The target was pyrroloquinoline quinone biosynthesis protein PqqD from Methylacidiphilum caldifontis.

Target sequence: MDVEMVNRVEIPDWICYERIDNEIIMVDPTTWQYYKLDNYGAVLWEKLVALKGDVKALKNWVFEHFEADPQQMGKDIDLFIQRLVENGILVKPEVEKNPSFQG

Starting nanobody, numbered sequentially: EVQLLESGGGLVQAGDSLRLSCAASGRTSDISLLGWFRQAPGKEREFVAAINVPKGKPYYADSVKGRFTISRDNAKNTVYLQMNSLKPEDTAIYYCAALGLTYDKKVRALIVKIYWGQGTQVTVSS

Nothing here was measured in a lab; the structures and binding effects alike are computational predictions.

## Candidate 1: position 98

The predicted verdict on Ala98 to Val, in the binder's CDR3, was unchanged binding. Either side chain only grazed target Trp32, so the extra methyl groups apparently found little to pack against. The starting design remained the baseline.

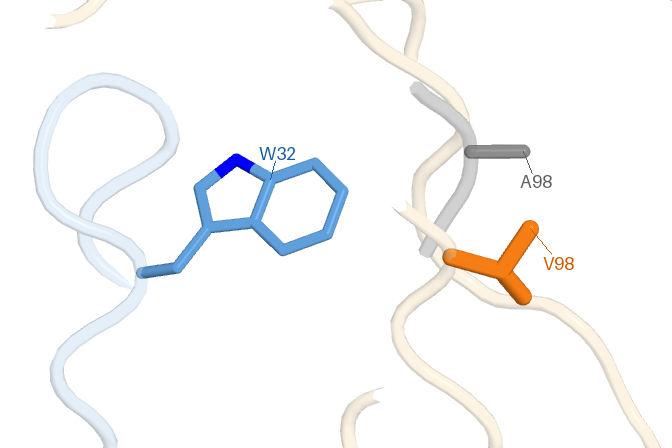
Ala98 to Val beside target Trp32, with the old side chain gray, the new one orange and target residues blue. The close-ups each come from a single predicted structure, whose polar contacts are dashed; some don't hold up in repeat predictions, and the text doesn't count them.

## Candidate 2: position 32

For Ser32 to Phe in CDR1, the model expected binding to rise. Serine had made no lasting contact, whereas the phenyl ring lay against target Cys16, Tyr17, Glu18 and Val27. Covering that strand surface probably outweighed the loss of a salt bridge between binder Lys57 and target Asp13. This became the baseline.

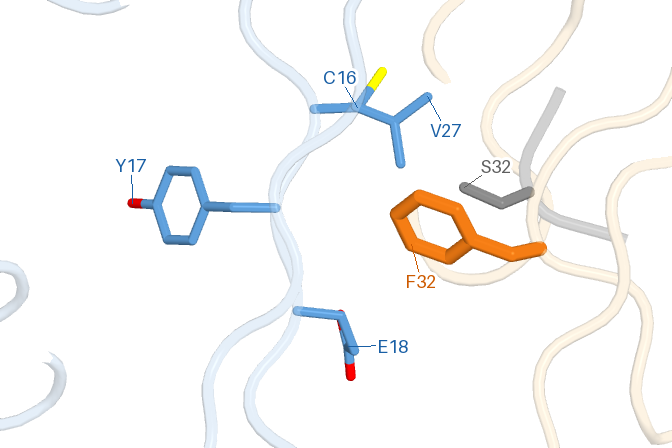
Ser32 to Phe with target Cys16, Tyr17, Glu18 and Val27.

## Candidate 3: positions 34 and 101

With Leu34 to Asn in CDR1 and Leu101 to Ile in CDR3, predicted binding rose. Binder residue 34 only brushed target Trp32 before and after. Leu101 had rested on target Ile25, and isoleucine reached Ile20 as well, although binder Leu110 lost a backbone hydrogen bond to target Lys36. The wider hydrophobic contact may have helped, but neither substitution was tested alone. Both were carried forward.

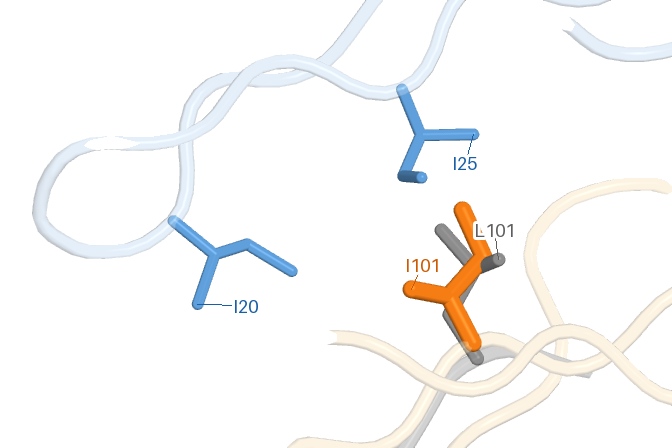
Leu101 to Ile with target Ile20 and Ile25.

## Candidate 4: positions 32 and 101

With Phe32 to Tyr and Ile101 to Val, predicted binding was about the same as the baseline's. The ring still covered target Cys16, Glu18 and Val27, and valine still met Ile20 and Ile25, suggesting that both sites tolerated close relatives. Binder Tyr103 picked up target Asp21 and the Leu110 hydrogen bond returned, without net benefit. Neither substitution was kept.

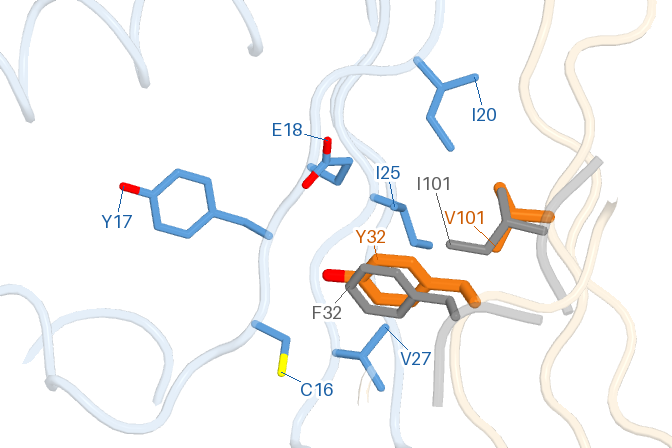
Phe32 to Tyr and Ile101 to Val with target Cys16, Tyr17, Glu18, Ile20, Ile25 and Val27.

## Candidate 5: positions 50, 59 and 103

The computed verdict on Ala50 to Leu and Tyr59 to His in CDR2, plus Tyr103 to Ser in CDR3, was greatly reduced binding. Leu50 added target Pro29 to alanine's Trp32 contact, and Ser103 hydrogen-bonded to target Asp21, which tyrosine had only skimmed. His59 kept target Trp14 and Cys16 but lost Pro29. The smaller ring or crowding by leucine could have been responsible, and the baseline stood.

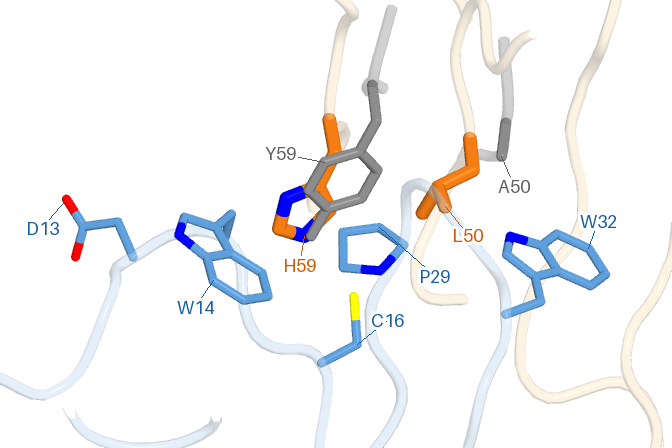
Tyr59 to His and Ala50 to Leu with target Asp13, Trp14, Cys16, Pro29 and Trp32.

## Candidate 6: position 57

For Lys57 to Arg in CDR2, the model expected binding to hold. Arginine kept lysine's hydrogen bond to the backbone of target Asp13, added a salt bridge to that residue and leaned on target Trp14. Those additions brought no predicted gain, perhaps because water competes for charges on a loop. Lysine stayed.

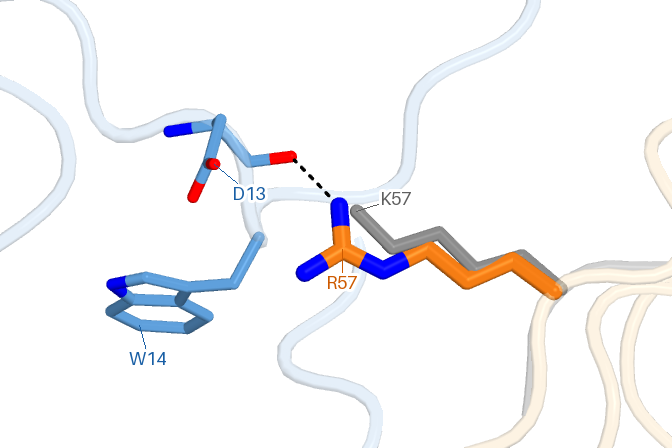
Lys57 to Arg with target Asp13 and Trp14.

## Candidate 7: position 102

With Thr102 to Ala in CDR3, predicted binding stayed level. Neither residue engaged the target consistently, so there was probably little to lose. The baseline was unchanged.

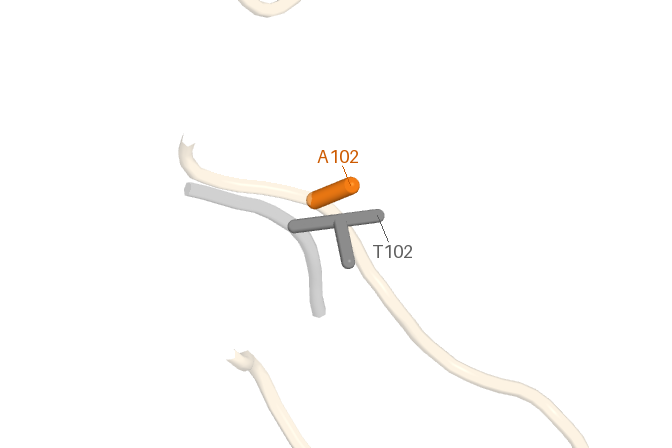
Thr102 to Ala, with no target residue near enough to draw.

## Candidate 8: positions 35 and 112

With Gly35 to Lys in CDR1 and Val112 to Lys in CDR3, predicted binding was far weaker than the baseline's. Glycine had sat just within reach of target Trp32, and valine against target Ile25 and Tyr34. The model could not place this variant reliably, so its contacts were unknown. Long, charged side chains plausibly suited these nonpolar surroundings poorly, and both were dropped.

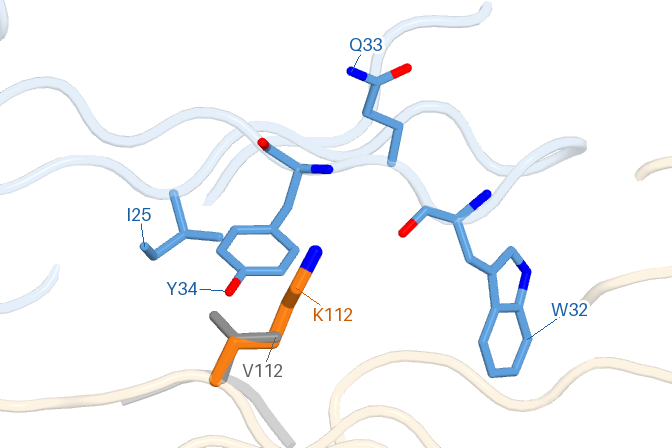
Val112 to Lys, laid onto the earlier design's pose, with target Ile25, Trp32, Gln33 and Tyr34.

## Candidate 9: positions 57, 109 and 110

The predicted verdict on Lys57 to Arg, together with Ala109 to Ser and Leu110 to Ala in CDR3, was improved binding. Alanine at 109 had hardly reached target Glu23 and Lys36, but serine hydrogen-bonded to both. Ala110 gave up leucine's packing on Glu23, kept target Ile20 and Ile25, and bonded to Glu23 and Lys36 through its backbone. Elsewhere, binder Tyr59 regained a hydrogen bond to the target Trp14 backbone.

Arg57 simply preserved the bond to the target Asp13 backbone and had been neutral alone, so the CDR3 pair was the likelier source of the gain. Small residues may have let that loop settle closer. All three entered the baseline.

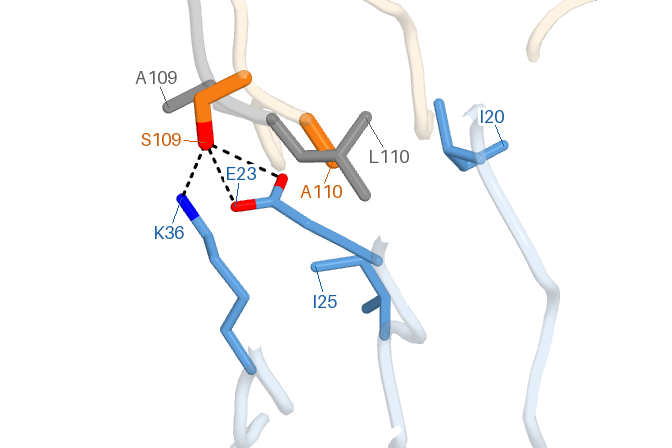
Leu110 to Ala and Ala109 to Ser with target Ile20, Glu23, Ile25 and Lys36.

## Candidate 10: positions 32 and 99

For Phe32 to Leu in CDR1 and Leu99 to Ile in CDR3, the model expected binding to fall. Leu32 kept target Val27 but no longer covered Cys16, Tyr17 or Glu18, while Ile99 kept target Trp32 and lost Val27. Both positions stayed hydrophobic, which suggested that reach and shape mattered too. The pair was discarded.

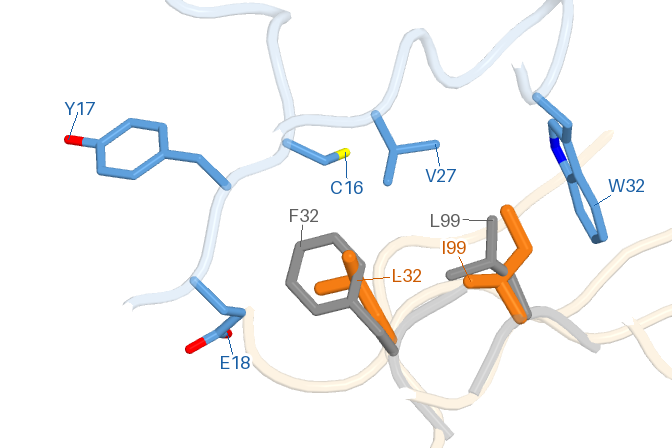
Phe32 to Leu and Leu99 to Ile with target Cys16, Tyr17, Glu18, Val27 and Trp32.

## Candidate 11: position 59

With Tyr59 to Leu alone, predicted binding fell. Tyrosine had spanned target Trp14, Cys16 and Pro29 while hydrogen-bonding to the Trp14 backbone. Leucine met only Pro29 and Thr30, and binder Phe47 lost its own Pro29 contact. The site seemed to favor a long aromatic with a polar tip, and tyrosine stayed.

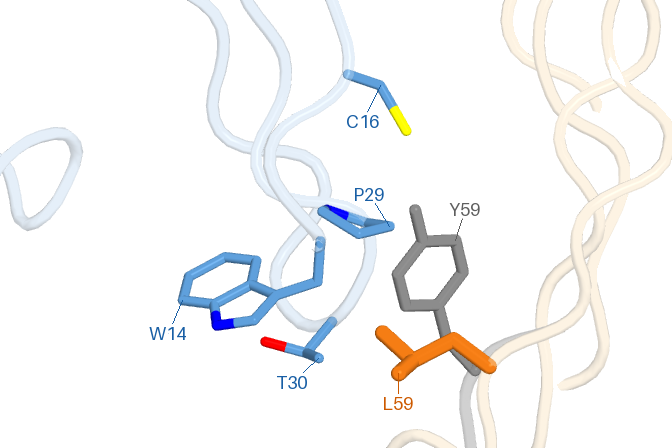
Tyr59 to Leu with target Trp14, Cys16, Pro29 and Thr30.

## Candidate 12: positions 110 and 112

With Ala110 to Ile and Val112 to Tyr, predicted binding was much weaker than the baseline's. Ile110 packed against target Ile20, Glu23 and Ile25, but the backbone hydrogen bonds to Glu23 and Lys36 disappeared. Tyr112 reached the same target Ile25 and Tyr34 as valine had. Added bulk at either position may have propped the loop away from the target. Neither was retained.

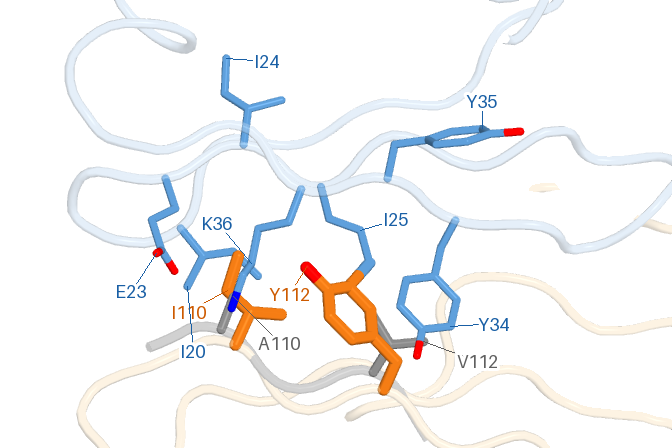
Ala110 to Ile and Val112 to Tyr with target Ile20, Glu23, Ile25, Tyr34 and Lys36.

## Candidate 13: positions 97, 99 and 114

The computed verdict on Ala97 to Phe, Leu99 to Met and Ile114 to Met, all in CDR3, was sharply reduced binding. Phe97 and Met99 kept their predecessors' partners, target Trp32 and, for Met99, Val27. Met114 only skimmed target Trp32 and Tyr34 where isoleucine had sat firmly on Trp32, and binder Leu33 lost target Val27. The pocket around the tryptophan may have been overfilled, and the baseline stood.

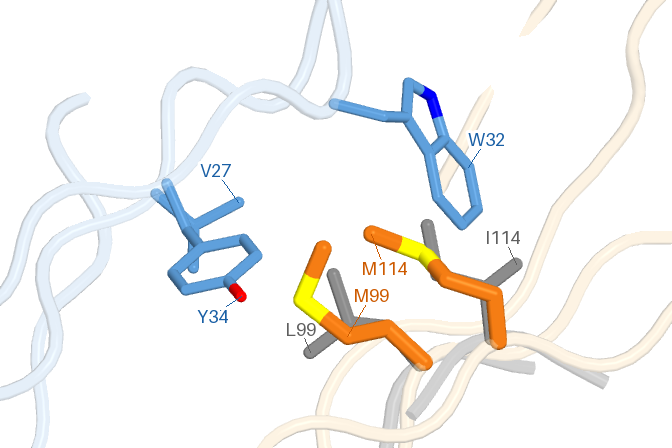
Leu99 to Met and Ile114 to Met with target Val27, Trp32 and Tyr34.

## Candidate 14: positions 33, 59 and 103

For Leu33 to Tyr in CDR1, Tyr59 to Trp and Tyr103 to Thr, the model expected binding to drop. Tyr33 kept target Val27 and Trp32 but traded Pro29 for Cys16. Trp59 lost both the packing and the hydrogen bond with target Trp14, and Thr103 largely withdrew from target Ile20 and Asp21. Any of these losses could have contributed, and none of the substitutions was kept.

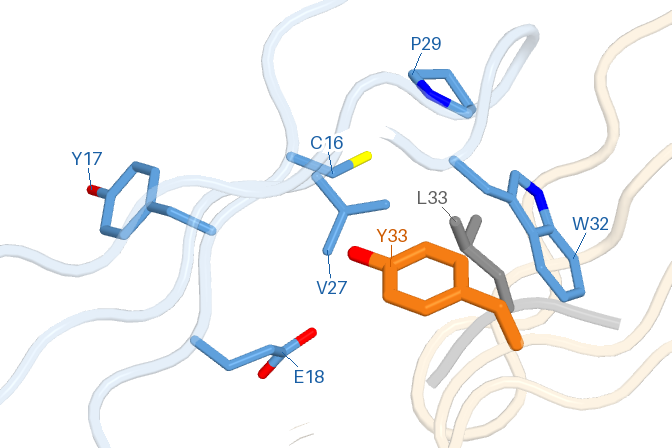
Leu33 to Tyr with target Cys16, Tyr17, Glu18, Val27, Pro29 and Trp32.

## Candidate 15: position 102

With Thr102 to Gly, predicted binding stayed level. Both residues made only glancing contact with target Ile20. As with alanine earlier, the side chain here seemed to matter little, and threonine remained.

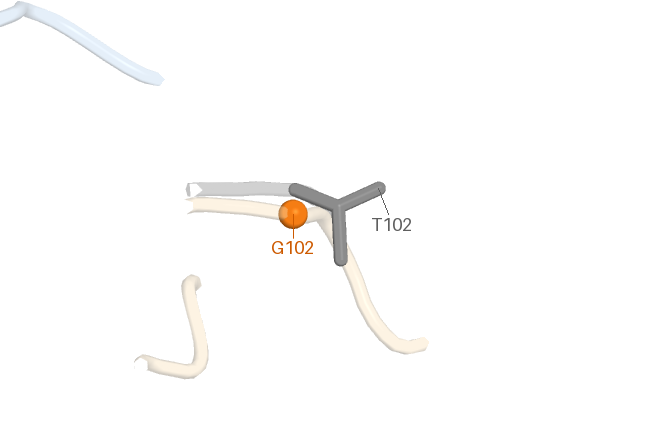
Thr102 to Gly, with no target residue close enough to show.

## Candidate 16: positions 33 and 103

With Leu33 to Glu and Tyr103 to His, predicted binding was far below the baseline's. Glu33 held on to target Trp32 but lost Val27 and Pro29, and binder Phe47 also slipped off Pro29. His103 kept tyrosine's contacts with target Ile20 and Asp21. A carboxylate on a hydrophobic patch was therefore the likelier problem, though it was not tested alone. Both were dropped.

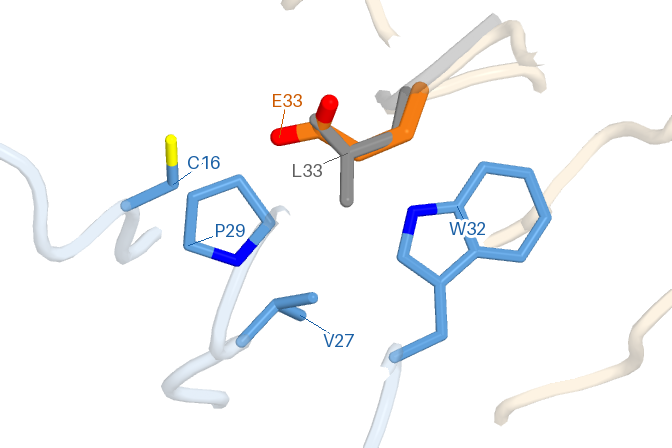
Leu33 to Glu with target Cys16, Val27, Pro29 and Trp32.

## The overall result

Candidate 9 was the best design, predicted to bind far better than the start, with moderate confidence in its modelled interface. It carried Ser32 to Phe, Leu34 to Asn, Lys57 to Arg, Leu101 to Ile, Ala109 to Ser and Leu110 to Ala.

Final sequence: EVQLLESGGGLVQAGDSLRLSCAASGRTSDIFLNGWFRQAPGKEREFVAAINVPKGRPYYADSVKGRFTISRDNAKNTVYLQMNSLKPEDTAIYYCAALGITYDKKVRSAIVKIYWGQGTQVTVSS

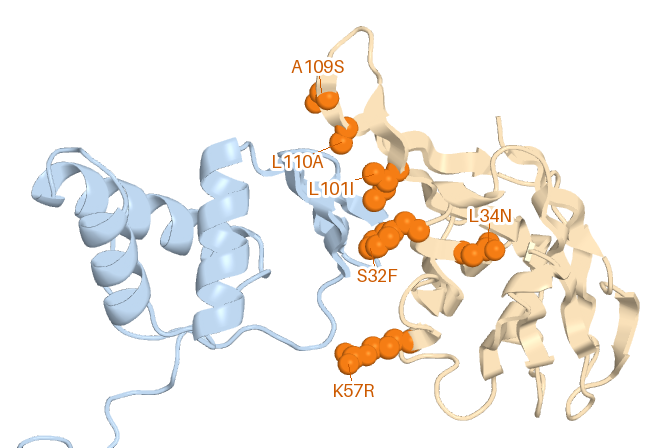
The final complex, with the target pale blue, the binder pale orange and side chains that differ from the start as orange spheres.

The predictions favored close-fitting nonpolar residues around target Val27, Pro29 and Trp32, supplied by binder Leu33, Phe37, Phe47, Ala50, Ala97, Leu99 and Ile114. They also favored an aromatic at binder position 32, over target Cys16 to Glu18, and tyrosine at 59, against target Trp14. Binder positions 101 and 112 suited compact branched side chains near target Ile25, while small residues at 109 and 110 went with hydrogen bonds to target Glu23 and Lys36. Binder position 57 accepted lysine or arginine, and 98 and 102 tolerated the small residues tried.

The changes to avoid, judging mostly from combined substitutions, were charges at binder positions 33, 35 or 112, extra bulk around target Trp32 or at binder positions 110 and 112, and replacing binder Tyr59.